Mutating a minibinder against 3-hydroxybutyrate dehydrogenase

Target, 3-hydroxybutyrate dehydrogenase from Pseudomonadota: MARLEMTGTLRGKTALVTGSEGGLGLAMAENLAAAGANLVLNGLACVEEKQPLAQKLAEDYGISAIYVPADVGQRAEVERMVDTAKEHFGGIDILVNNAVVRHFGPLEAFDPDHWDRSISVNLTGAFNASRLCLPWMTASKWGRIFNISSYYGWRGAENRIDYVTTKTALIGMARAIAIETAKSGVTCNAICPGSVGTKAILDRIRGMAEQSGEDFDDLARRYAEERSPTGRFVSEDSIGAALVFLCGPAGADITGTVFPIDGGWLAA

Starting minibinder: MEEELLERLQELVRQKNYDELKEILADIYENPDEYGFSDDFSQYINSLGYVAKTFLENPELYSEERIGKFFSQSLLGPDDFFQ

A model of the two together, with the target as the first chain:
Amino acid sequence: MARLEMTGTLRGKTALVTGSEGGLGLAMAENLAAAGANLVLNGLACVEEKQPLAQKLAEDYGISAIYVPADVGQRAEVERMVDTAKEHFGGIDILVNNAVVRHFGPLEAFDPDHWDRSISVNLTGAFNASRLCLPWMTASKWGRIFNISSYYGWRGAENRIDYVTTKTALIGMARAIAIETAKSGVTCNAICPGSVGTKAILDRIRGMAEQSGEDFDDLARRYAEERSPTGRFVSEDSIGAALVFLCGPAGADITGTVFPIDGGWLAA
Amino acid sequence: MEEELLERLQELVRQKNYDELKEILADIYENPDEYGFSDDFSQYINSLGYVAKTFLENPELYSEERIGKFFSQSLLGPDDFFQ
Repeated sequence: MARLEMTGTLRGKTALVTGSEGGLGLAMAENLAAAGANLVLNGLACVEEKQPLAQKLAEDYGISAIYVPADVGQRAEVERMVDTAKEHFGGIDILVNNAVVRHFGPLEAFDPDHWDRSISVNLTGAFNASRLCLPWMTASKWGRIFNISSYYGWRGAENRIDYVTTKTALIGMARAIAIETAKSGVTCNAICPGSVGTKAILDRIRGMAEQSGEDFDDLARRYAEERSPTGRFVSEDSIGAALVFLCGPAGADITGTVFPIDGGWLAA
Repeated sequence: MEEELLERLQELVRQKNYDELKEILADIYENPDEYGFSDDFSQYINSLGYVAKTFLENPELYSEERIGKFFSQSLLGPDDFFQ
């Protein structure tokens, strides 16, 4: 059965999506694969657990895929992951810096070890992956780097100082990379999702509805309305489709920007 | 185990039994090897554990209202911690 018309627009390209063994990262990888990109999936789980996922994606989309376990907070592991991708595919054309850890607590009771961990994964990991992928992109005169930021890259929130800080910093990193690469066919943009309707979030709301006796759909809509003027959670596929668009010809003139996909949250 | 623990913690928040809640969370934080949690759940619960330990160690600095707001936000509301 034929896929959507977007198939093949990224054929011959290889995408590395950090933190892509599930959730939004996996959804973004799937959208890139549906457009024809080969995949390097990444996460902390062992190869035995996630290689079947990579194989299924390869079969479903008619592309090549590998899964590379790596903690992006560890420089040497990022180096080995990029080397593995080079051995399989020659290089990385599309980099999605999506790996994230997050913690919750007020400033005066925030674990400093958790702070250091968030810096290493959310920020330093993106720096290392970007610097290691860029030489191939520059030599190829084509590349796409995406820093997955957040609505909280623009606004603050209680109890989220590590997340707010690192997601804000990724916007600055995208600007720095974009300016350095402006003449080399490489773009770098920060993607700012709003409240994404992941399985994890929806399952938590379902549990709340069961405990309160409320209807799940009513409760989910009420929580989505608090953040999204559209009245619904942001779709993972909307974010993935935006990446595919930005990888297309029109994307060549879009660099160094902040790209909200937030159901109108920032406009309100 | 993770689901049963979360349900227990949520019920303690609803009961406003913050003393027991703080003690359970602080114990998890100080004894991470005893529970075998997934990486994502560990990250979440240890953040709460550090806060609980801080509340226990500094009871004069934190009103019951602030403690209750924090745990209600972290345990009862939808949060992208589980994304």

The site centres on target residues V101 to P112, where F104, P106 and A109 offer a nonpolar surface to the binder's third and fourth helices. The binder's C-terminal loop lies among target arginines R102, R160 and R204 and beside the hydrophobic I201, I205, M208 and Y223. The binder has 83 residues, and every residue named here with a higher number belongs to the target; the rest belong to the binder.

All structures and effects on binding described here come from a prediction model, not from experiments. Each mutant is made from, and compared with, the working design, meaning the best one so far.

1. Q: What does S47F+L75Q do to the starting design? A: It is predicted to destabilize the complex greatly and is dropped. S47, in helix 3, fits against target H103 and F104 and hydrogen-bonds to the F104 backbone, while the backbone of L75 bonds to R204. Phenylalanine has no hydroxyl and may be too large here, but the model cannot place the mutant reliably, so the cause is uncertain.

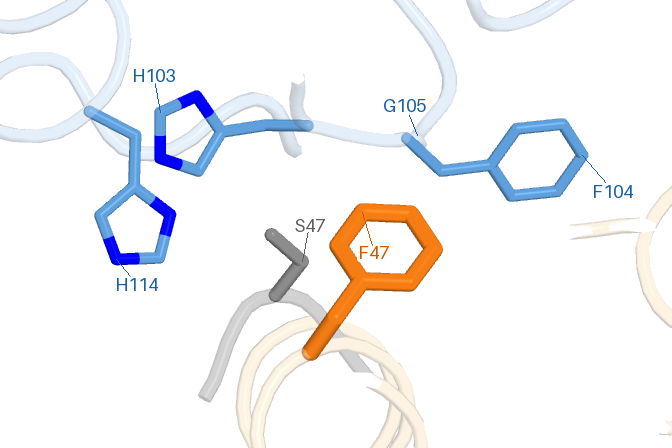
S47F beside target H103, F104 and H114, with the old side chain gray, the new one orange and target residues blue. Only one of the repeated predictions is pictured each time, with dashes for its possible hydrogen bonds; the text follows the consensus of the predictions, so the two can differ.

2. Q: How does R66E+Q83I fare? A: Predicted binding is about the same, and the starting design stays. Reversing the charge at 66, in helix 4, removes a salt bridge to target E108, and the terminal isoleucine gives up the glutamine's contact with I201. Neither contact seems essential in this design.

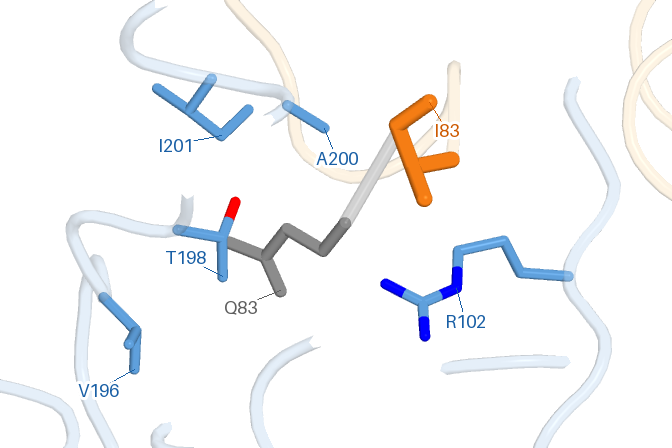
Q83I with target R102, V196 and I201.

3. Q: What follows from L76V+F81D? A: The mutant is about as likely to bind, by the model, and is not kept. Loop residue F81 lies against target R102, H103, F104 and R160; aspartate instead forms salt bridges with both arginines and a backbone hydrogen bond to Y152. V76 makes a backbone bond to R204, which leucine only grazes. The binder shifts, and its D79 loses a salt bridge to R160, so gains and losses may cancel.

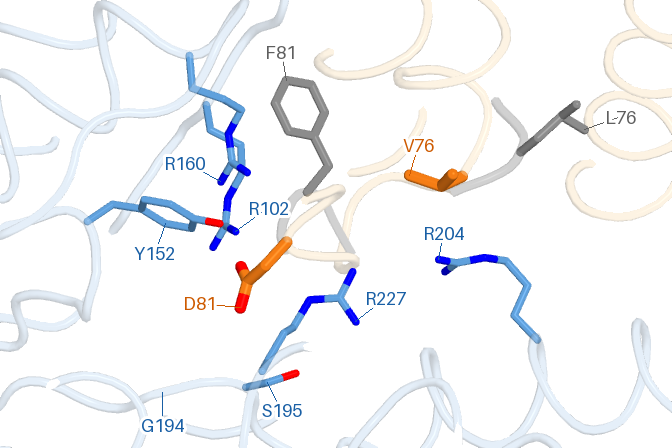
F81D+L76V with target R102, Y152, R160 and R204, the old binder laid onto the new pose.

4. Q: What is the effect of R14I+P78D? A: Predicted stability is essentially unchanged, so neither mutation is retained. R14, in helix 1, only brushes target Q211, whereas loop residue P78 rests on I205, M208 and Y223. Neither replacement holds a lasting contact, and the bridge from D79 to R160 disappears. The contacts do not explain why these losses cost so little.

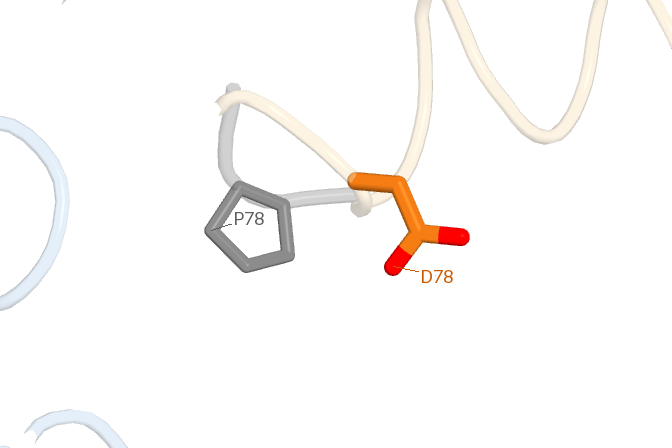
P78D, the old binder laid onto the new pose, with no target residue near enough to draw.

5. Q: How does S74A+D80F compare? A: It is predicted to stabilize the complex and becomes the working design. Position 74, in helix 4, still touches target F104 but loses its backbone bond to R204. In the loop, D80 hardly reaches R160, whereas F80 lies against R204; F81 joins it there, and D79 moves its salt bridge from R160 to R227. An aromatic ring suits arginine's long chain and flat charged tip, which may explain the gain, although the two mutations are not tested apart.

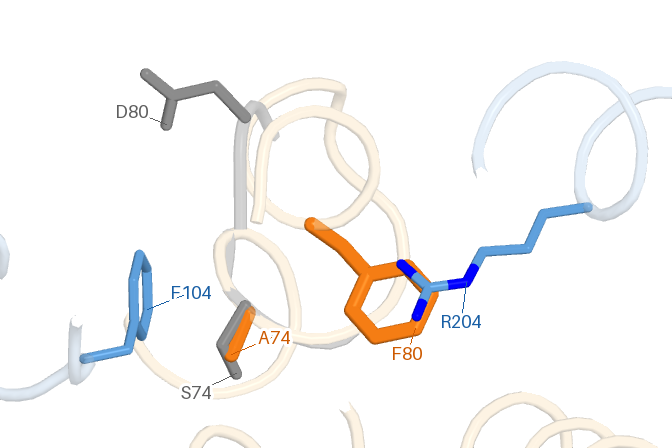
D80F+S74A with target F104 and R204, the old binder laid onto the new pose.

6. Q: What happens with N46T+V51W? A: By the model, the mutant is far less likely to bind, and it is discarded. Both positions are in helix 3, where N46 skims target H114 and V51 sits against P106 and A109. No dependable arrangement emerges for the mutant. Tryptophan plausibly overfills the space that valine occupies, though N46T may contribute.

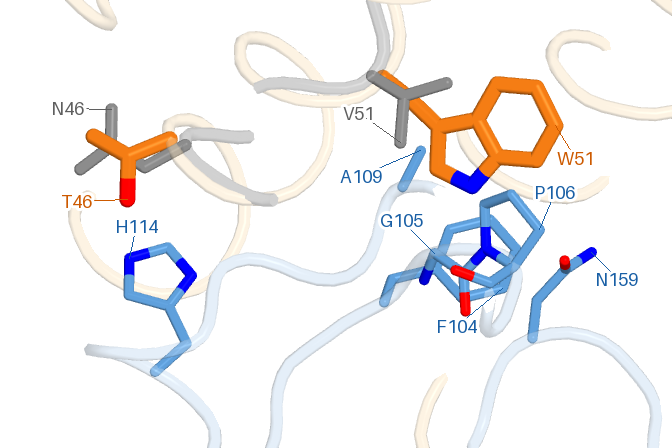
V51W+N46T near target P106, A109 and H114.

7. Q: What does V51L+F80V do? A: It is predicted to destabilize the complex, so the working design stands. L51 keeps valine's contact with target P106 but not with A109, while V80 still meets R204. Helix 4 also loses the salt bridge from K69 to E158 and the contact of F70 with G105. Leucine's different shape may disturb how the helices sit, or the smaller residue at 80 may cover R204 less well.

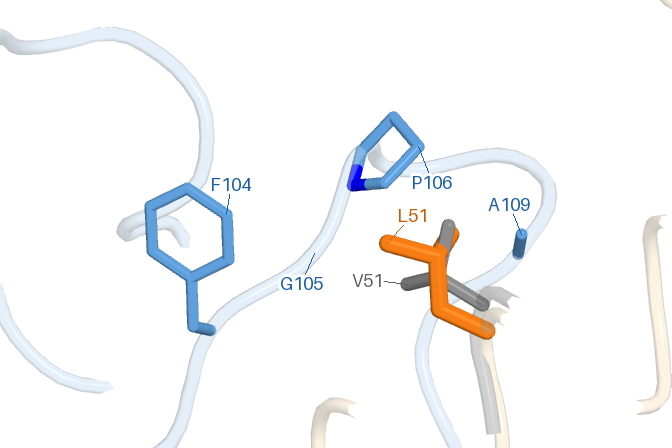
V51L beside target F104, G105, P106 and A109.

8. Q: How does the complex respond to L48E+D79N? A: A large destabilization is predicted, and the pair is rejected. L48, in helix 3, touches target F104, and D79 has a salt bridge to R227 and a backbone bond to R160. The mutant cannot be positioned with confidence. Placing a charge beside a nonpolar ring and removing one beside an arginine are both plausible causes.

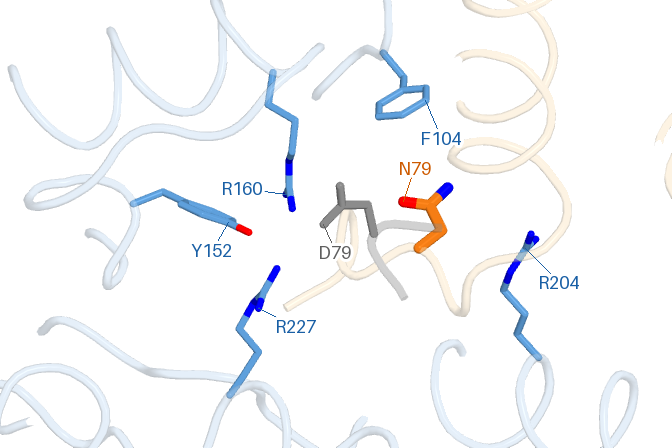
D79N among target F104, R160, R204 and R227.

9. Q: What comes of N46L+A74M? A: This mutant is more likely to bind, by the model, and both mutations carry forward. L46 only grazes target H114, as asparagine does. Methionine at 74 keeps the F104 contact and extends to N159. Elsewhere, Y29 settles against D111 and Q83 gains a backbone bond to R102, although L48 and F70 leave F104. Methionine's reach is a possible explanation, but its share is not isolated.

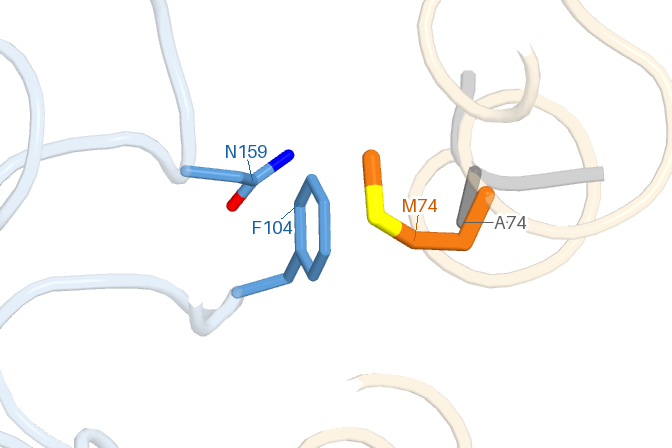
A74M with target F104 and N159.

10. Q: What is the result of D27E+T54K? A: The pair is predicted to be roughly neutral and is left behind. Position 27, in helix 2, has no consistent contact with either acidic side chain. At 54, in helix 3, lysine touches target A109 as threonine does, perhaps through its hydrocarbon stem. Y29 loses its packing against D111 at no evident cost.

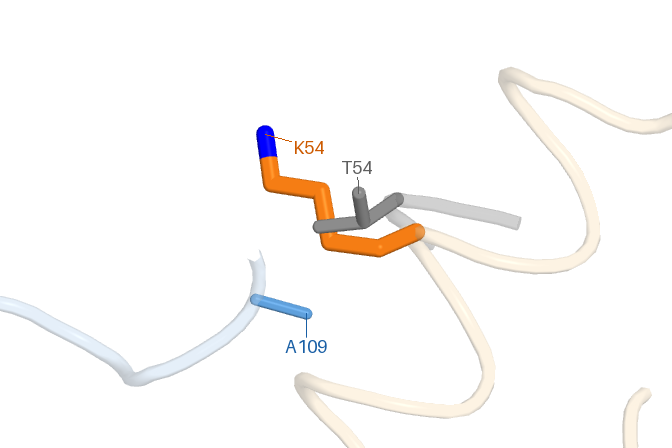
T54K beside target A109.

11. Q: How does G36S+V51T+M74A fare? A: Binding becomes less likely, by the model, and the working design is unchanged. Loop position 36 stays out of the interface. T51 preserves the contacts with target P106 and A109 and adds a hydrogen bond to the A109 backbone, while A74 no longer reaches N159. L48 and F70 return to F104. The shorter side chain at 74, or the cost of burying a hydroxyl at 51, may outweigh the added contacts.

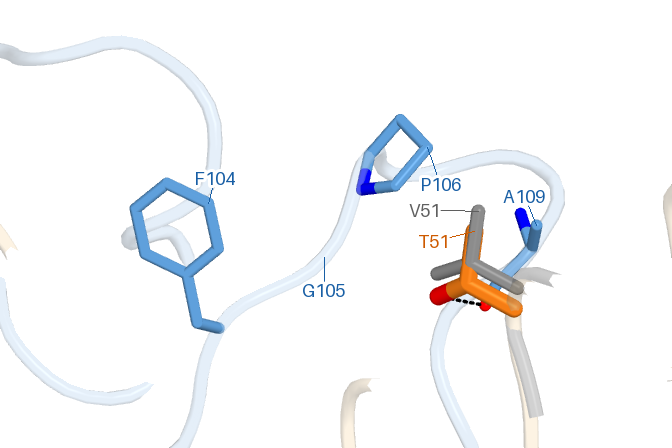
V51T beside target F104, G105, P106 and A109.

12. Q: What does F70Y+M74A do? A: It is predicted to destabilize the complex and is set aside. Tyrosine at 70, in helix 4, keeps the contacts with target G105, P106 and N159, and also touches F104 and hydrogen-bonds to its backbone. However, position 74 loses both F104 and N159, Y50 leaves P112, and Q83 loses its bond to R102. The new hydrogen bond apparently does not compensate.

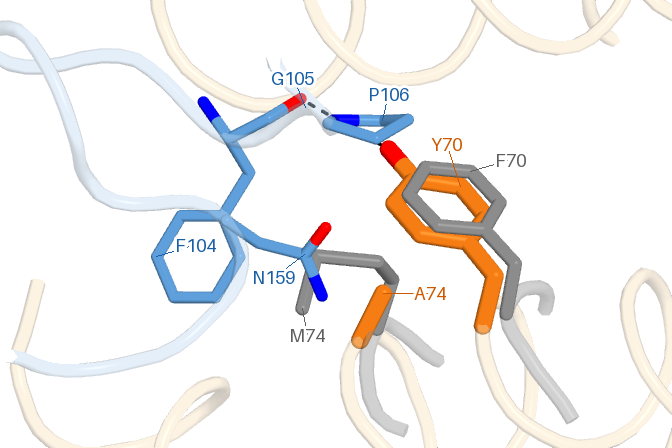
F70Y+M74A with target F104, G105, P106 and N159.

13. Q: What follows from Y50I+D79P? A: The model makes this mutant much less likely to bind, and it is not adopted. Y50, in helix 3, spreads across target A109, F110, D111 and P112, a stretch that isoleucine scarcely reaches. P79 trades the R227 salt bridge for contacts with R204, I205, M208 and Y223, and helix 1 gains a bridge from E2 to R204. Losing the broad ring, the aspartate or both probably matters more than these gains.

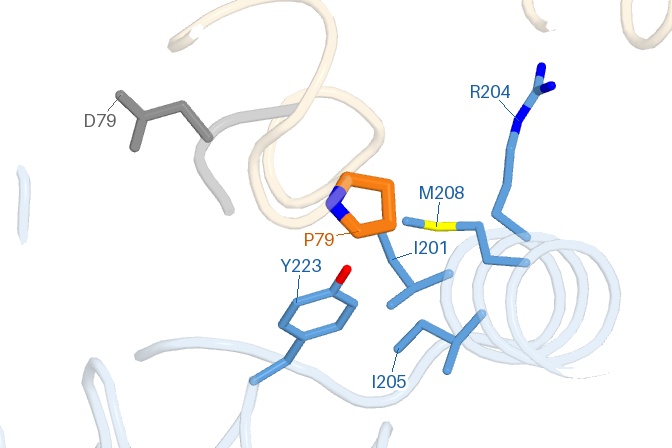
D79P with target R204, I205, M208 and Y223, the old binder laid onto the new pose.

14. Q: How does E7H+M74A+P78L compare? A: Together they are predicted to stabilize the complex, giving a new working design. P78 by now touches target Y223 and R227; leucine instead lies against R204, I205, M208 and Y223, a largely hydrophobic patch. H7 only brushes Q211, but Q10 and R14 hydrogen-bond to it, and Y44 bonds to R204. A74 keeps F104 and gives up N159. Since M74A also appears in two mutants predicted to be weaker, leucine's fit and the new hydrogen bonds are likelier sources of the gain, though none is isolated.

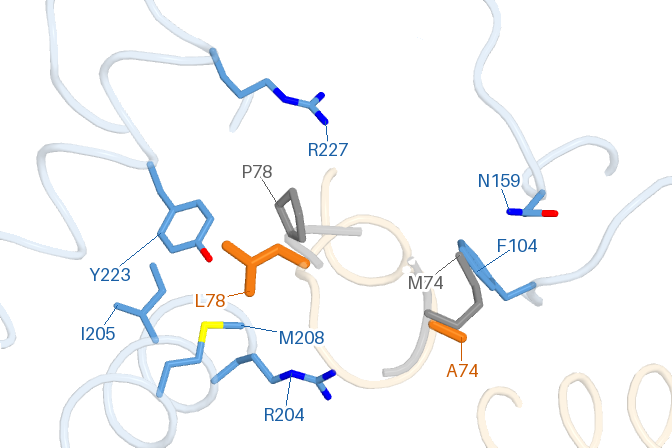
P78L+M74A with target F104, R204, I205, M208 and Y223.

15. Q: What happens with Y44D+L76V+F80H? A: The complex is predicted to be strongly destabilized, and the mutations are dropped. At 44, in helix 3, aspartate loses tyrosine's hydrogen bond to target R204, and V76 loses leucine's faint contacts. F80, which now lies on R102, H103 and F104, gives way to a histidine that bonds to R204. Q10 also loses Q211, and S47 its packing on F104. L76V is tolerated in mutant 3, so suspicion falls mainly on the other two mutations.

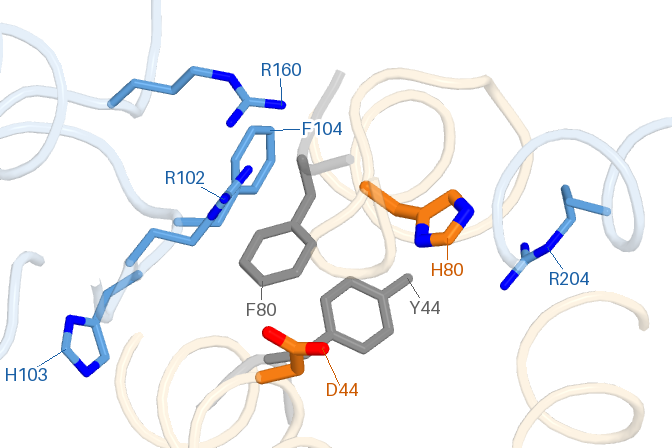
F80H+Y44D with target R102, H103, F104 and R204.

16. Q: What is the effect of Q43E+F80E+F82L? A: Binding is far less likely, by the model, and the working design stays. E43, in helix 3, keeps target V101 and exchanges a bond to the R102 backbone for a hydrogen bond to H103 and a salt bridge to R117. E80 retains almost none of phenylalanine's packing. F82 lies against S195, I201 and R227 with backbone bonds to R102 and R160, whereas L82 meets only R204. The helix 1 bonds to Q211 also vanish. Loss of the loop's aromatic packing is a reasonable, unproven explanation.

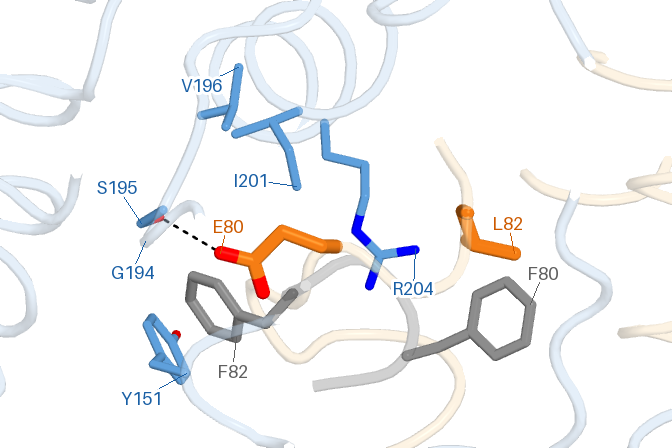
F82L+F80E with target S195, I201 and R204, the old binder laid onto the new pose.

The best design overall is mutant 14, which differs from the start by E7H+N46L+S74A+P78L+D80F. By the model, it is far more likely to bind than the starting design, and its interface is predicted with confidence.

Final sequence: MEEELLHRLQELVRQKNYDELKEILADIYENPDEYGFSDDFSQYILSLGYVAKTFLENPELYSEERIGKFFSQALLGLDFFFQ

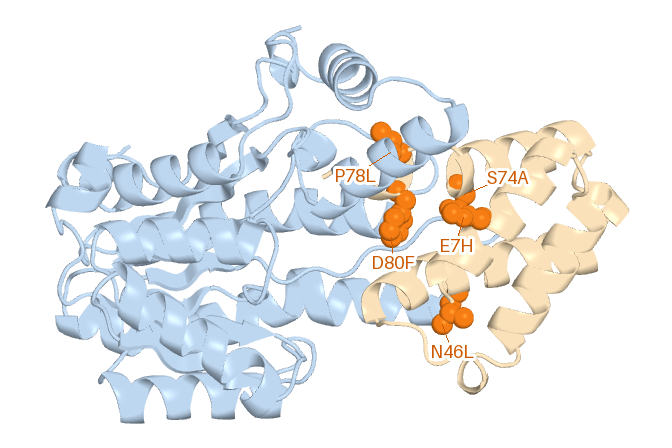
The final complex, with the target pale blue, the binder pale orange and side chains that differ from the start as orange spheres.

The predictions favor a binder whose helices fit closely around target F104 to P112. That means a small hydrogen-bonding serine at 47, nonpolar leucine at 48, a broad tyrosine at 50, compact valine at 51 and phenylalanine at 70. Both alanine and methionine at 74 appear in improved designs. Polar contacts surround this core, with Q43 bonding to target R102, Y44 to R204, K69 and Q73 to E158, and Q10 and R14 to Q211.

In the C-terminal loop, the predictions favor leucine at 78 against target I205, M208 and Y223, aspartate at 79 paired with R227, and phenylalanines at 80 and 82. They disfavor bulky rings at 47 or 51, acidic residues at 44, 48 or 80, and removal of Y50 or D79. Because every mutant combines mutations, these preferences are inferences, and an added hydrogen bond or salt bridge does not by itself promise stronger predicted binding.